# Side-chain changes in an antibody Fv modelled against a mycobacterial cupin

The target is a cupin type-2 domain-containing protein from Mycobacterium.

Target sequence: MFVSNAREAEPFVAADLSEIRLLVDRATMGIASVSLAHATVAAGAETMWHRLDDTDEIYFVLSGRGLISVGDESRMVGRGDTVWIPAGTPQKIQNVGPGPLAFLCACGPAYVPECDQRVVP

Starting Fv, numbered sequentially along each chain: VH: EVQLVQSGAEVKKPGASVKVSCKASGYTFTDHYIHWVRQAPGQGLEWIGGIYPYNGRTKYRQKFQGRVTMTADTSTSTVYMELSSLRSEDTAVYYCARLDWKIRPGYTYWGFAVWGQGTLVTVSS VL: DVQVTQSPSSLSASVGDRVTITCRSSQSLLWSVNVILLSWYLHKPGKAPQLLIYEASKLASGVPDRFSGSGSGTDFTLTISSLQPEDFATYYCMQGVTYPYTFGQGTKVEIK

Predicted starting complex, target first:
């Protein structure tokens, strides 16, 4: 059994400018089928447009209010909302609340940086 | 340690197909995409496409779409690139390459640090 | 597509010379706050390309420190501080921010 805690994970800034904590990943567990990360977007900030070419992604919102864009659709999301982002679909999330926007990012298969592509407008 | 070893040179006639292999060793084969880059005589380097061996998904440069097929065999840790309907301008040295990256302590992209030795494909009548 | 263009197309130099090669991108290569997806390669006939510089300015493993990279946004430079006999080759920049990955047209460094 493996247990990790987001409070103990070392944060870093991802390519889409979110603050990321890796909870379950390829490097730590040798797992290829799934990964899980904790993401934070500061008030007034947003991620860059990007897509994961070979990986489905699920956001689960832990706290805050966001405007999520998936392809041509946008929607307000908050605590408890779950968003499926199909592989290859452009995505962006904007923090529209007064505090931090926090959410989990699950990927299947497990995230690799090479699948994470910047979307050119 | 990490190595990509390619199949030998090929001579083909116009209209034929060629299949070049790239055998990987020294790492977990399904963790990294394998890409193909070519250089025709007197030309620069040209990216052809790539494959993710974990699930076999491919991305091709548009000019090769419809003529190129990349496959991966995880049991032999080998990637194949097949180019069909060959033309004289397809004469080139074809390289497989692995794009390096690390997740920890954050994402680091090293570029194409590992290359195969190259496979000369000559298309002549 | 993101285009990268090198200058000059060729140059002649002697051992010991300082050499500067530039690469200009049609779009910013900034991936995140401190990550720039531009890389530099050395290529000799009959050999595979060799990675020299990644993330615009970081030296690849095993590459001598006479090589350096700099730049940001769309304008990048590879510098060889004191040219050595083994450095006569063709040099390429490459952008890795989005598919298709694209290389500059190359800069041939020749013996004067």
């Amino acid at each position: 059994m493996f247990v990790s805690n987001a409070r103990e994970a070392e944060p870093f800034v991802a390519a889409d400018l979110s603050e990321i904590r890796l909870l379950v990943d390829r490097a730590t567990m040798g797992i290829a089928s799934v990964s899980l990360a904790h993401a934070t977007v500061a008030a007034g900030a947003e991620t860059m447009w990007h897509r994961l070419d070979d990986t489905d992604e699920i956001y689960f919102v832990l706290s805050g209010r966001g405007l999520i864009s998936v392809g041509d659709e946008s929607r307000m999301v908050g605590r408890g909302d779950t968003v499926w982002i199909p592989a290859g679909t452009p995505q962006k999330i904007q923090n529209v609340g007064p505090g931090p926007l926090a959410f989990l990012c699950a990927c299947g298969p497990a995230y690799v940086p090479e699948c994470d592509q910047r979307v050119v407008p | 340690e990490v190595q990509l070893v390619q199949s030998g040179a090929e001579v083909k006639k116009p209209g034929a197909s060629v299949k070049v292999s790239c055998k990987a060793s020294g790492y977990t084969f399904t963790d990294h995409y394998i890409h193909w880059v070519r250089q025709a005589p007197g030309q620069g380097l040209e990216w052809i496409g790539g494959i993710y061996p974990y699930n076999g998904r491919t991305k091709y440069r548009q000019k090769f779409q419809g003529r190129v097929t990349m496959t991966a065999d995880t049991s032999t840790s080998t990637v194949y690139m097949e180019l069909s309907s060959l033309r004289s301008e397809d004469t080139a040295v074809y390289y497989c390459a692995r794009l390096d990256w690390k997740i920890r302590p954050g994402y680091t992209y090293w570029g194409f640090a590992v290359w195969g030795q190259g496979t000369l494909v000559t298309v002549s009548s | 597509d993101v285009q990268v263009t090198q200058s000059p197309s060729s140059l002649s130099a002697s051992v010991g010379d300082r050499v500067t090669i530039t690469c200009r991108s049609s779009q910013s290569l900034l991936w995140s706050v401190n990550v720039i997806l531009l890389s530099w390669y050395l290529h000799k006939p009959g050999k595979a390309p060799q990675l020299l510089i990644y993330e615009a300015s970081k030296l690849a493993s095993g590459v001598p420190d006479r090589f350096s990279g700099s730049g940001s946004g769309t304008d990048f430079t590879l510098t060889i501080s004191s040219l050595q006999p083994e450095d006569f080759a063709t040099y390429y920049c490459m952008q890795g921010v989005t598919y298709p990955y694209t290389f500059g047209q190359g800069t041939k460094v020749e013996i004067k």

Every structure and effect reported here is a computational prediction rather than a measurement.

## 1. Light-chain Gln27→Phe

Light-chain Gln27, in CDR-L1, only grazes target Arg118 and Val120. If it became Phe, binding would probably improve. The ring lies against target Arg118, Val120 and Pro121, and its broad nonpolar face plausibly suits this C-terminal stretch better than an amide. This mutant becomes the working design.

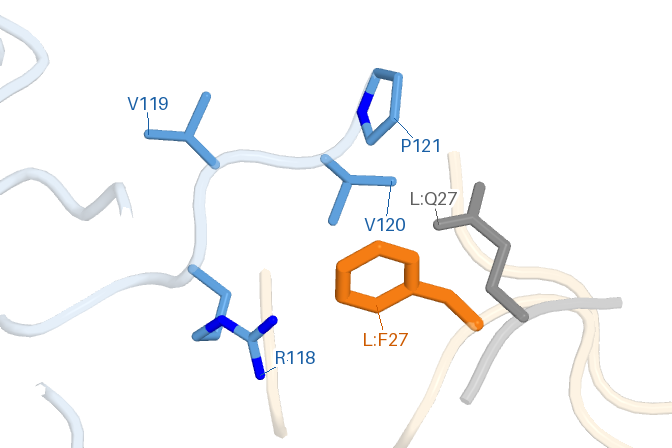
Light-chain Gln27→Phe beside target Arg118 to Pro121, with the old side chain gray, the new one orange and target residues blue. Dashes in these pictures mark polar contacts in a single prediction; the description keeps to bonds found in a majority of the models.

## 2. Heavy-chain Ile103→Asp; light-chain Phe27→Gln and Trp31→Leu

Heavy-chain Ile103 touches target Pro113, light-chain Phe27 covers the target's tail, and light-chain Trp31 meets target Ala15 and Asp116. Following these changes, predicted affinity falls far below that of the working design. No reliable pose emerges, so lost nonpolar contact is only a possible explanation.

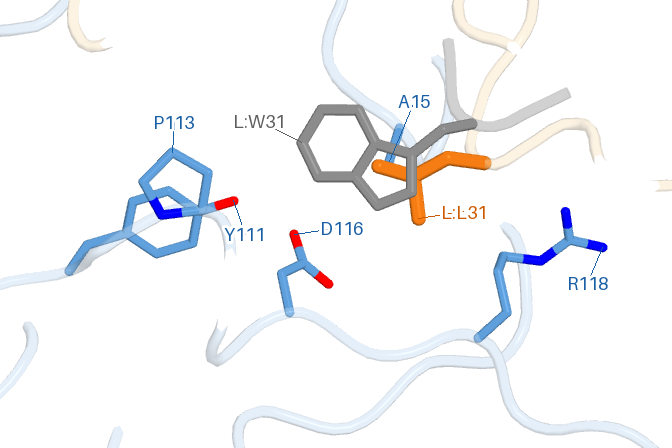
Light-chain Trp31→Leu, laid onto the earlier pose, near target Ala15, Pro113 and Asp116.

## 3. Heavy-chain Thr30→Asn, Tyr33→His and Leu99→Ile

Heavy-chain Thr30 brushes target Arg26, Tyr33 hydrogen-bonds to target Asp54, and both Tyr33 and Leu99 touch target Glu114. In silico, this mutant's affinity improves over the working design. His33 now hydrogen-bonds to Glu114, while Asn30 and Ile99 keep their predecessors' contacts. A compact donor may suit this acidic patch, although its contribution is not isolated. All three changes are carried forward.

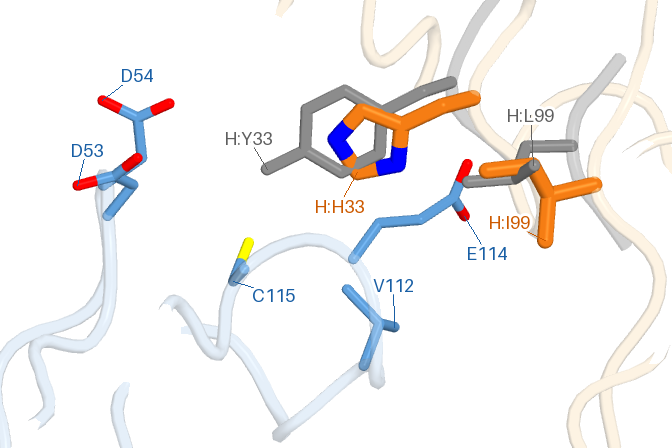
Heavy-chain Tyr33→His and Leu99→Ile near target Asp54 and Glu114.

## 4. Heavy-chain Arg104→Gly

Arg104, in CDR-H3, forms a salt bridge with target Asp25 and hydrogen-bonds to the backbone of target Leu22. With Gly here, predicted binding holds. Those bonds vanish, but heavy-chain Ile103 and Pro105 reach target Tyr111 and Glu10, respectively, perhaps compensating. The working design keeps Arg104.

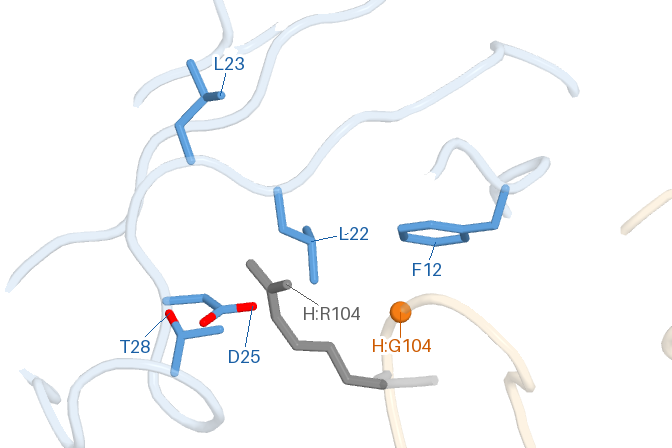
Heavy-chain Arg104→Gly near target Leu22, Asp25 and Thr28.

## 5. Heavy-chain Lys59→Arg; light-chain Phe27→Asn and Tyr99→Val

Heavy-chain Lys59 touches target Asp53, light-chain Phe27 rests on target Val120, and light-chain Tyr99 bonds to target Glu114 and Gln117. Given these changes, binding is expected to be essentially unaltered. Arg59 forms salt bridges with target Asp53 and Asp54, and Val99 retains the backbone-mediated bond to Gln117. The new charge pairs may offset the lost rings. None of the changes is kept.

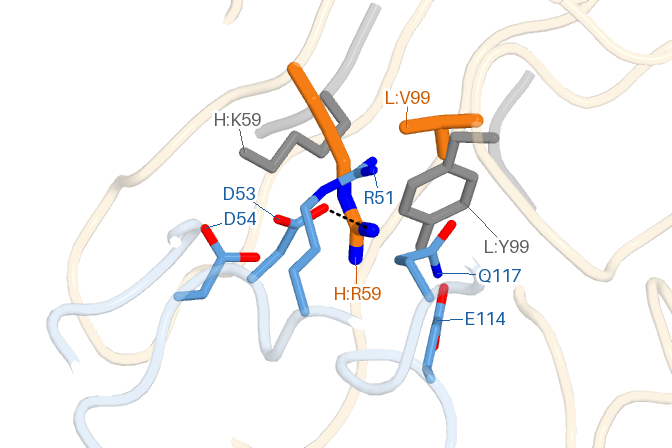
Light-chain Tyr99→Val and heavy-chain Lys59→Arg near target Asp53, Asp54 and Gln117.

## 6. Heavy-chain His33→Tyr; light-chain Phe27→Gln and Gly96→Ile

Heavy-chain His33 bonds to target Glu114, light-chain Phe27 touches target Val120, and light-chain Gly96 has no stable target contact. The Fv carrying these changes is predicted to underperform the working design. Tyr33 bonds to target Asp54 instead, and Ile96 finds no partner on the target. Undoing two previously adopted changes may account for the decline.

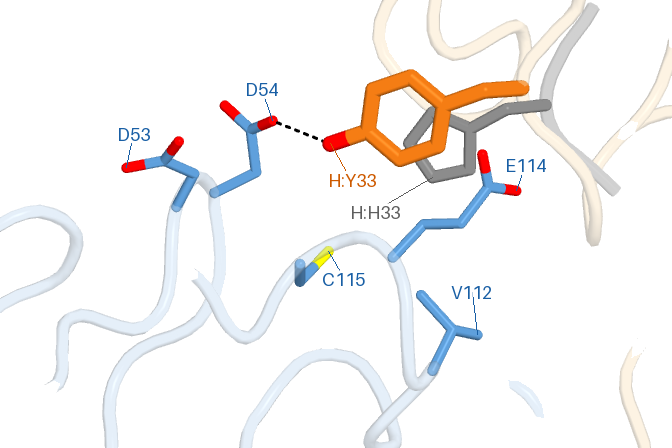
Heavy-chain His33→Tyr near target Asp54, Glu114 and Cys115.

## 7. Heavy-chain His33→Arg; light-chain Phe27→Gln and Val97→Leu

Heavy-chain His33 and light-chain Phe27 start as above, while light-chain Val97 pairs backbone to backbone with target Arg118. If these changes were made, binding would probably be severely compromised. Leu97 preserves the pairing and Arg33 gains a salt bridge to target Asp54, but heavy-chain positions 33 and 101 both lose hydrogen bonds to target Glu114. Arginine may be too long here, and losing Phe27 may add to the cost.

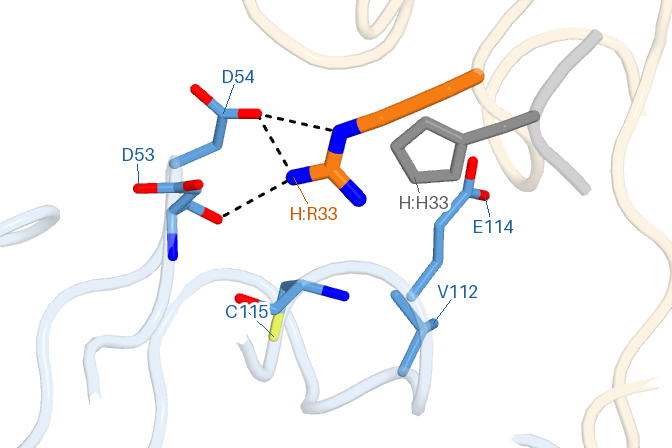
Heavy-chain His33→Arg near target Asp53, Asp54 and Glu114.

## 8. Heavy-chain Asp31→Gln and Tyr109→Ile; light-chain Tyr99→Arg

Heavy-chain Asp31 forms a salt bridge with target Arg26, heavy-chain Tyr109 lies on target Pro113, and light-chain Tyr99 bonds to target Glu114 and Gln117. Relative to the working design, computed affinity increases. Arg99 forms salt bridges with target Asp53, Asp54 and Glu114, Ile109 still meets Pro113, and Gln31 only skims Arg26. Charge complementarity at the acidic patch is a likely reason, though not separately tested. This mutant becomes the working design.

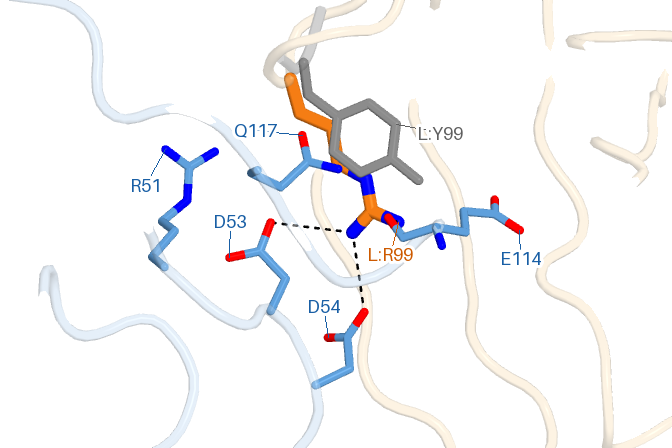
Light-chain Tyr99→Arg near target Asp53, Asp54, Glu114 and Gln117.

## 9. Light-chain Leu30→Tyr

Leu30, in CDR-L1, hydrogen-bonds through its backbone to target Arg118. Modelled binding with Tyr holds. The bond persists, which suggests that the side chain matters little. Light-chain Arg99 loses its salt bridge to target Glu114 without evident cost. The change is not adopted.

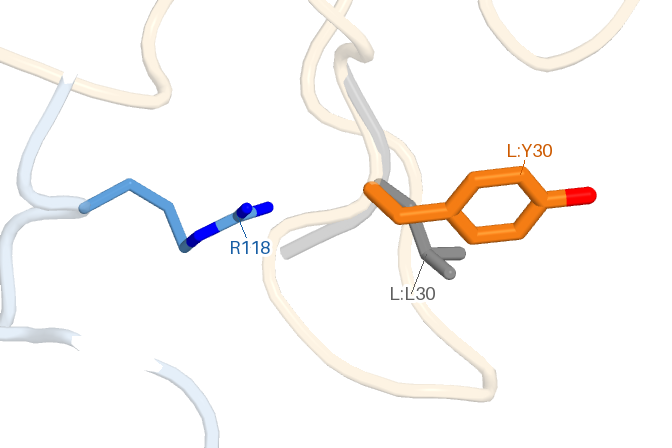
Light-chain Leu30→Tyr beside target Arg118.

## 10. Heavy-chain Arg57→His

Arg57, in CDR-H2, rests against target Asp54. Given His at this position, expected binding is about the same. His57 makes the same contact, so a full positive charge appears unnecessary. The working design retains Arg57.

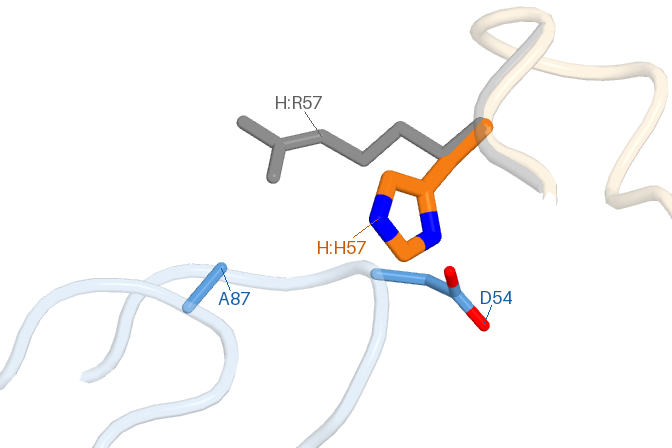
Heavy-chain Arg57→His near target Asp54 and Ala87.

## 11. Heavy-chain Tyr52→Phe and Tyr54→Ile; light-chain Leu30→Tyr

Heavy-chain Tyr52 bonds to target Arg26 and touches Asp54, heavy-chain Tyr54 covers target Ala32 and Pro109, and light-chain Leu30 bonds to target Arg118. The Fv carrying these changes matches the working design in predicted binding. Phe52 loses the hydrogen bond but reaches target Pro109, Val112 and Cys115, possibly an even trade. Ile54 and Tyr30 preserve the earlier contacts. The mutant is set aside.

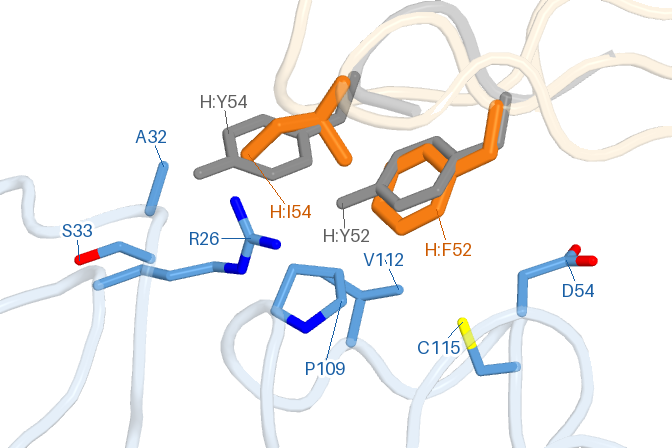
Heavy-chain Tyr52→Phe and Tyr54→Ile near target Arg26, Ala32, Asp54 and Pro109.

## 12. Heavy-chain Tyr52→Arg, Tyr54→Arg and Arg104→Ser

The two tyrosines meet target Arg26, Asp54, Ala32 and Pro109, while Arg104 pairs with target Asp25. If all three were replaced, binding would probably be compromised. Arg52 gains hydrogen bonds to the target backbone but sits close to Arg26, and Ser104 has no stable contact. Since Gly was tolerated at position 104, the added arginines are the likelier cause, perhaps through repulsion from Arg26.

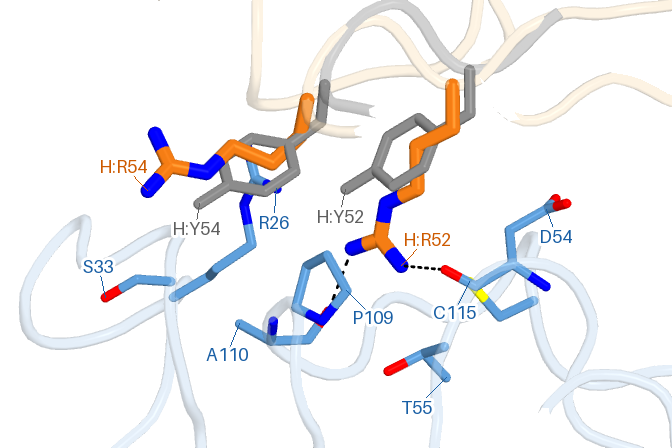
Heavy-chain Tyr52→Arg and Tyr54→Arg near target Arg26, Asp54 and Pro109.

## 13. Heavy-chain His35→Trp and Tyr107→Trp; light-chain Val33→Ile

Heavy-chain His35 bonds to target Glu114, heavy-chain Tyr107 nestles against target Phe12, Tyr111 and Pro113, and light-chain Val33 touches target Val13. Predicted affinity decreases sharply from that of the working design. Ile33 keeps its contact, but Trp35 loses the hydrogen bond and Trp107 disengages. Either indole may be too bulky for its site.

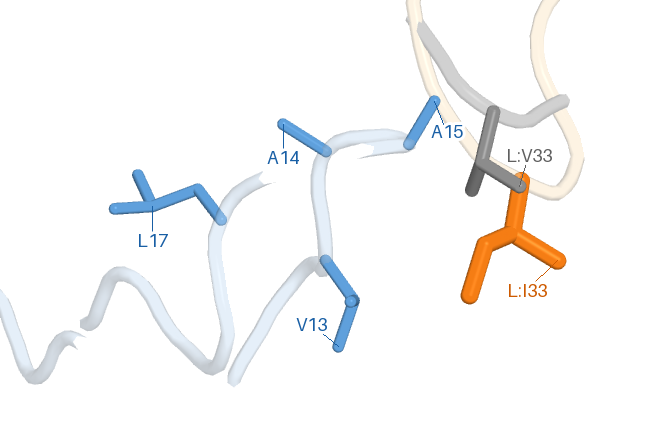
Light-chain Val33→Ile near target Val13, Ala14 and Ala15.

## 14. Heavy-chain Tyr54→Thr

Tyr54, in CDR-H2, spans target Ala32 and Pro109. In silico, the Thr mutant's affinity is on par with the working design. Thr54 retains only Pro109, suggesting that the ring is dispensable. The change is not kept.

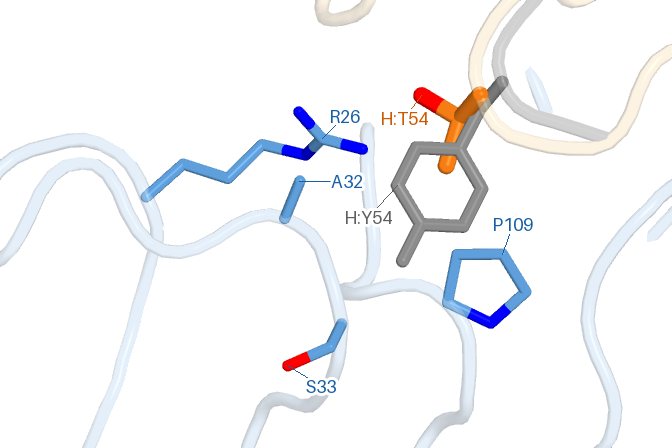
Heavy-chain Tyr54→Thr near target Ala32 and Pro109.

## 15. Heavy-chain Gln31→Asp and Trp101→Tyr; light-chain Thr98→Ser

Heavy-chain Gln31 skims target Arg26, heavy-chain Trp101 lies against target Arg26, Val112 and Pro113, and light-chain Thr98 bonds to target Arg51 and Arg118. Given these changes, expected binding is little altered. Asp31 restores the salt bridge to Arg26, Tyr101 exchanges Arg26 for target Glu114, and Ser98 loses the bond to Arg51. Gains and losses may cancel, and the working design stands.

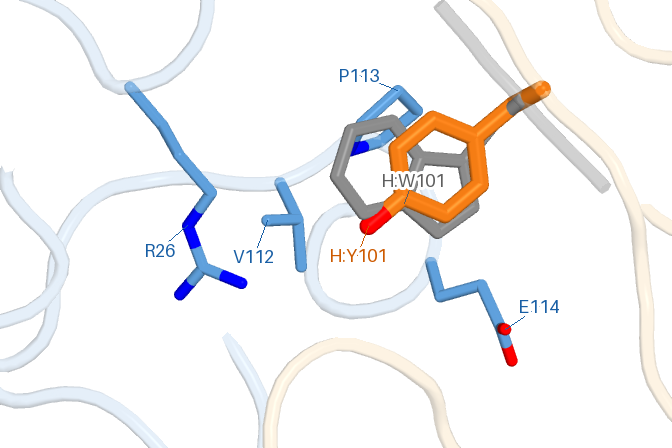
Heavy-chain Trp101→Tyr near target Arg26, Val112, Pro113 and Glu114.

## What the predictions favor

The best design is mutant 8, predicted to bind far better than the starting Fv. It carries heavy-chain Thr30→Asn, Asp31→Gln, Tyr33→His, Leu99→Ile and Tyr109→Ile, with light-chain Gln27→Phe and Tyr99→Arg.

Final sequence: VH: EVQLVQSGAEVKKPGASVKVSCKASGYTFNQHHIHWVRQAPGQGLEWIGGIYPYNGRTKYRQKFQGRVTMTADTSTSTVYMELSSLRSEDTAVYYCARIDWKIRPGYTIWGFAVWGQGTLVTVSS VL: DVQVTQSPSSLSASVGDRVTITCRSSFSLLWSVNVILLSWYLHKPGKAPQLLIYEASKLASGVPDRFSGSGSGTDFTLTISSLQPEDFATYYCMQGVTRPYTFGQGTKVEIK

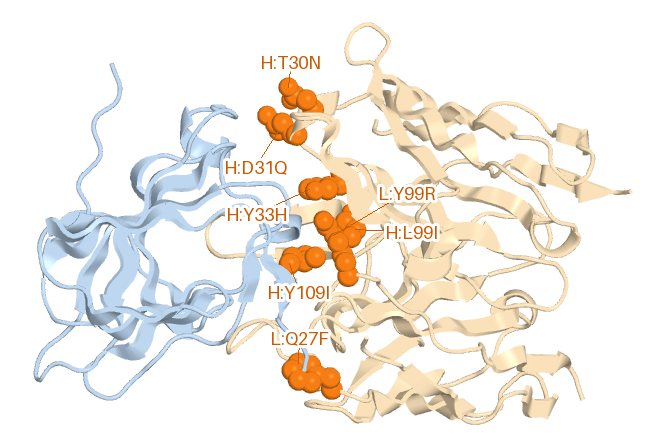
The final complex, with the target pale blue, the Fv pale orange and side chains that differ from the start as orange spheres.

At the target's acidic patch of Asp53, Asp54 and Glu114, the predictions favor compact hydrogen-bonding histidines at heavy-chain 33 and 35 and an arginine at light-chain 99. Around target Pro113, they favor nonpolar or aromatic side chains: heavy-chain Trp101, Ile103, Tyr107 and Ile109, and light-chain Trp31. These preferences are inferred from contacts and combined changes. The only isolated gain is light-chain Phe27 against the target's tail, which light-chain 30, 97 and 99 also hold through backbone bonds.

Heavy-chain 54, 57 and 104 and light-chain 30 each tolerate the single change tried. The weaker mutants argue against arginine at heavy-chain 33 or at heavy-chain 52 beside target Arg26, against tryptophan at heavy-chain 35 or 107, and against stripping nonpolar contact from target Pro113 and the tail.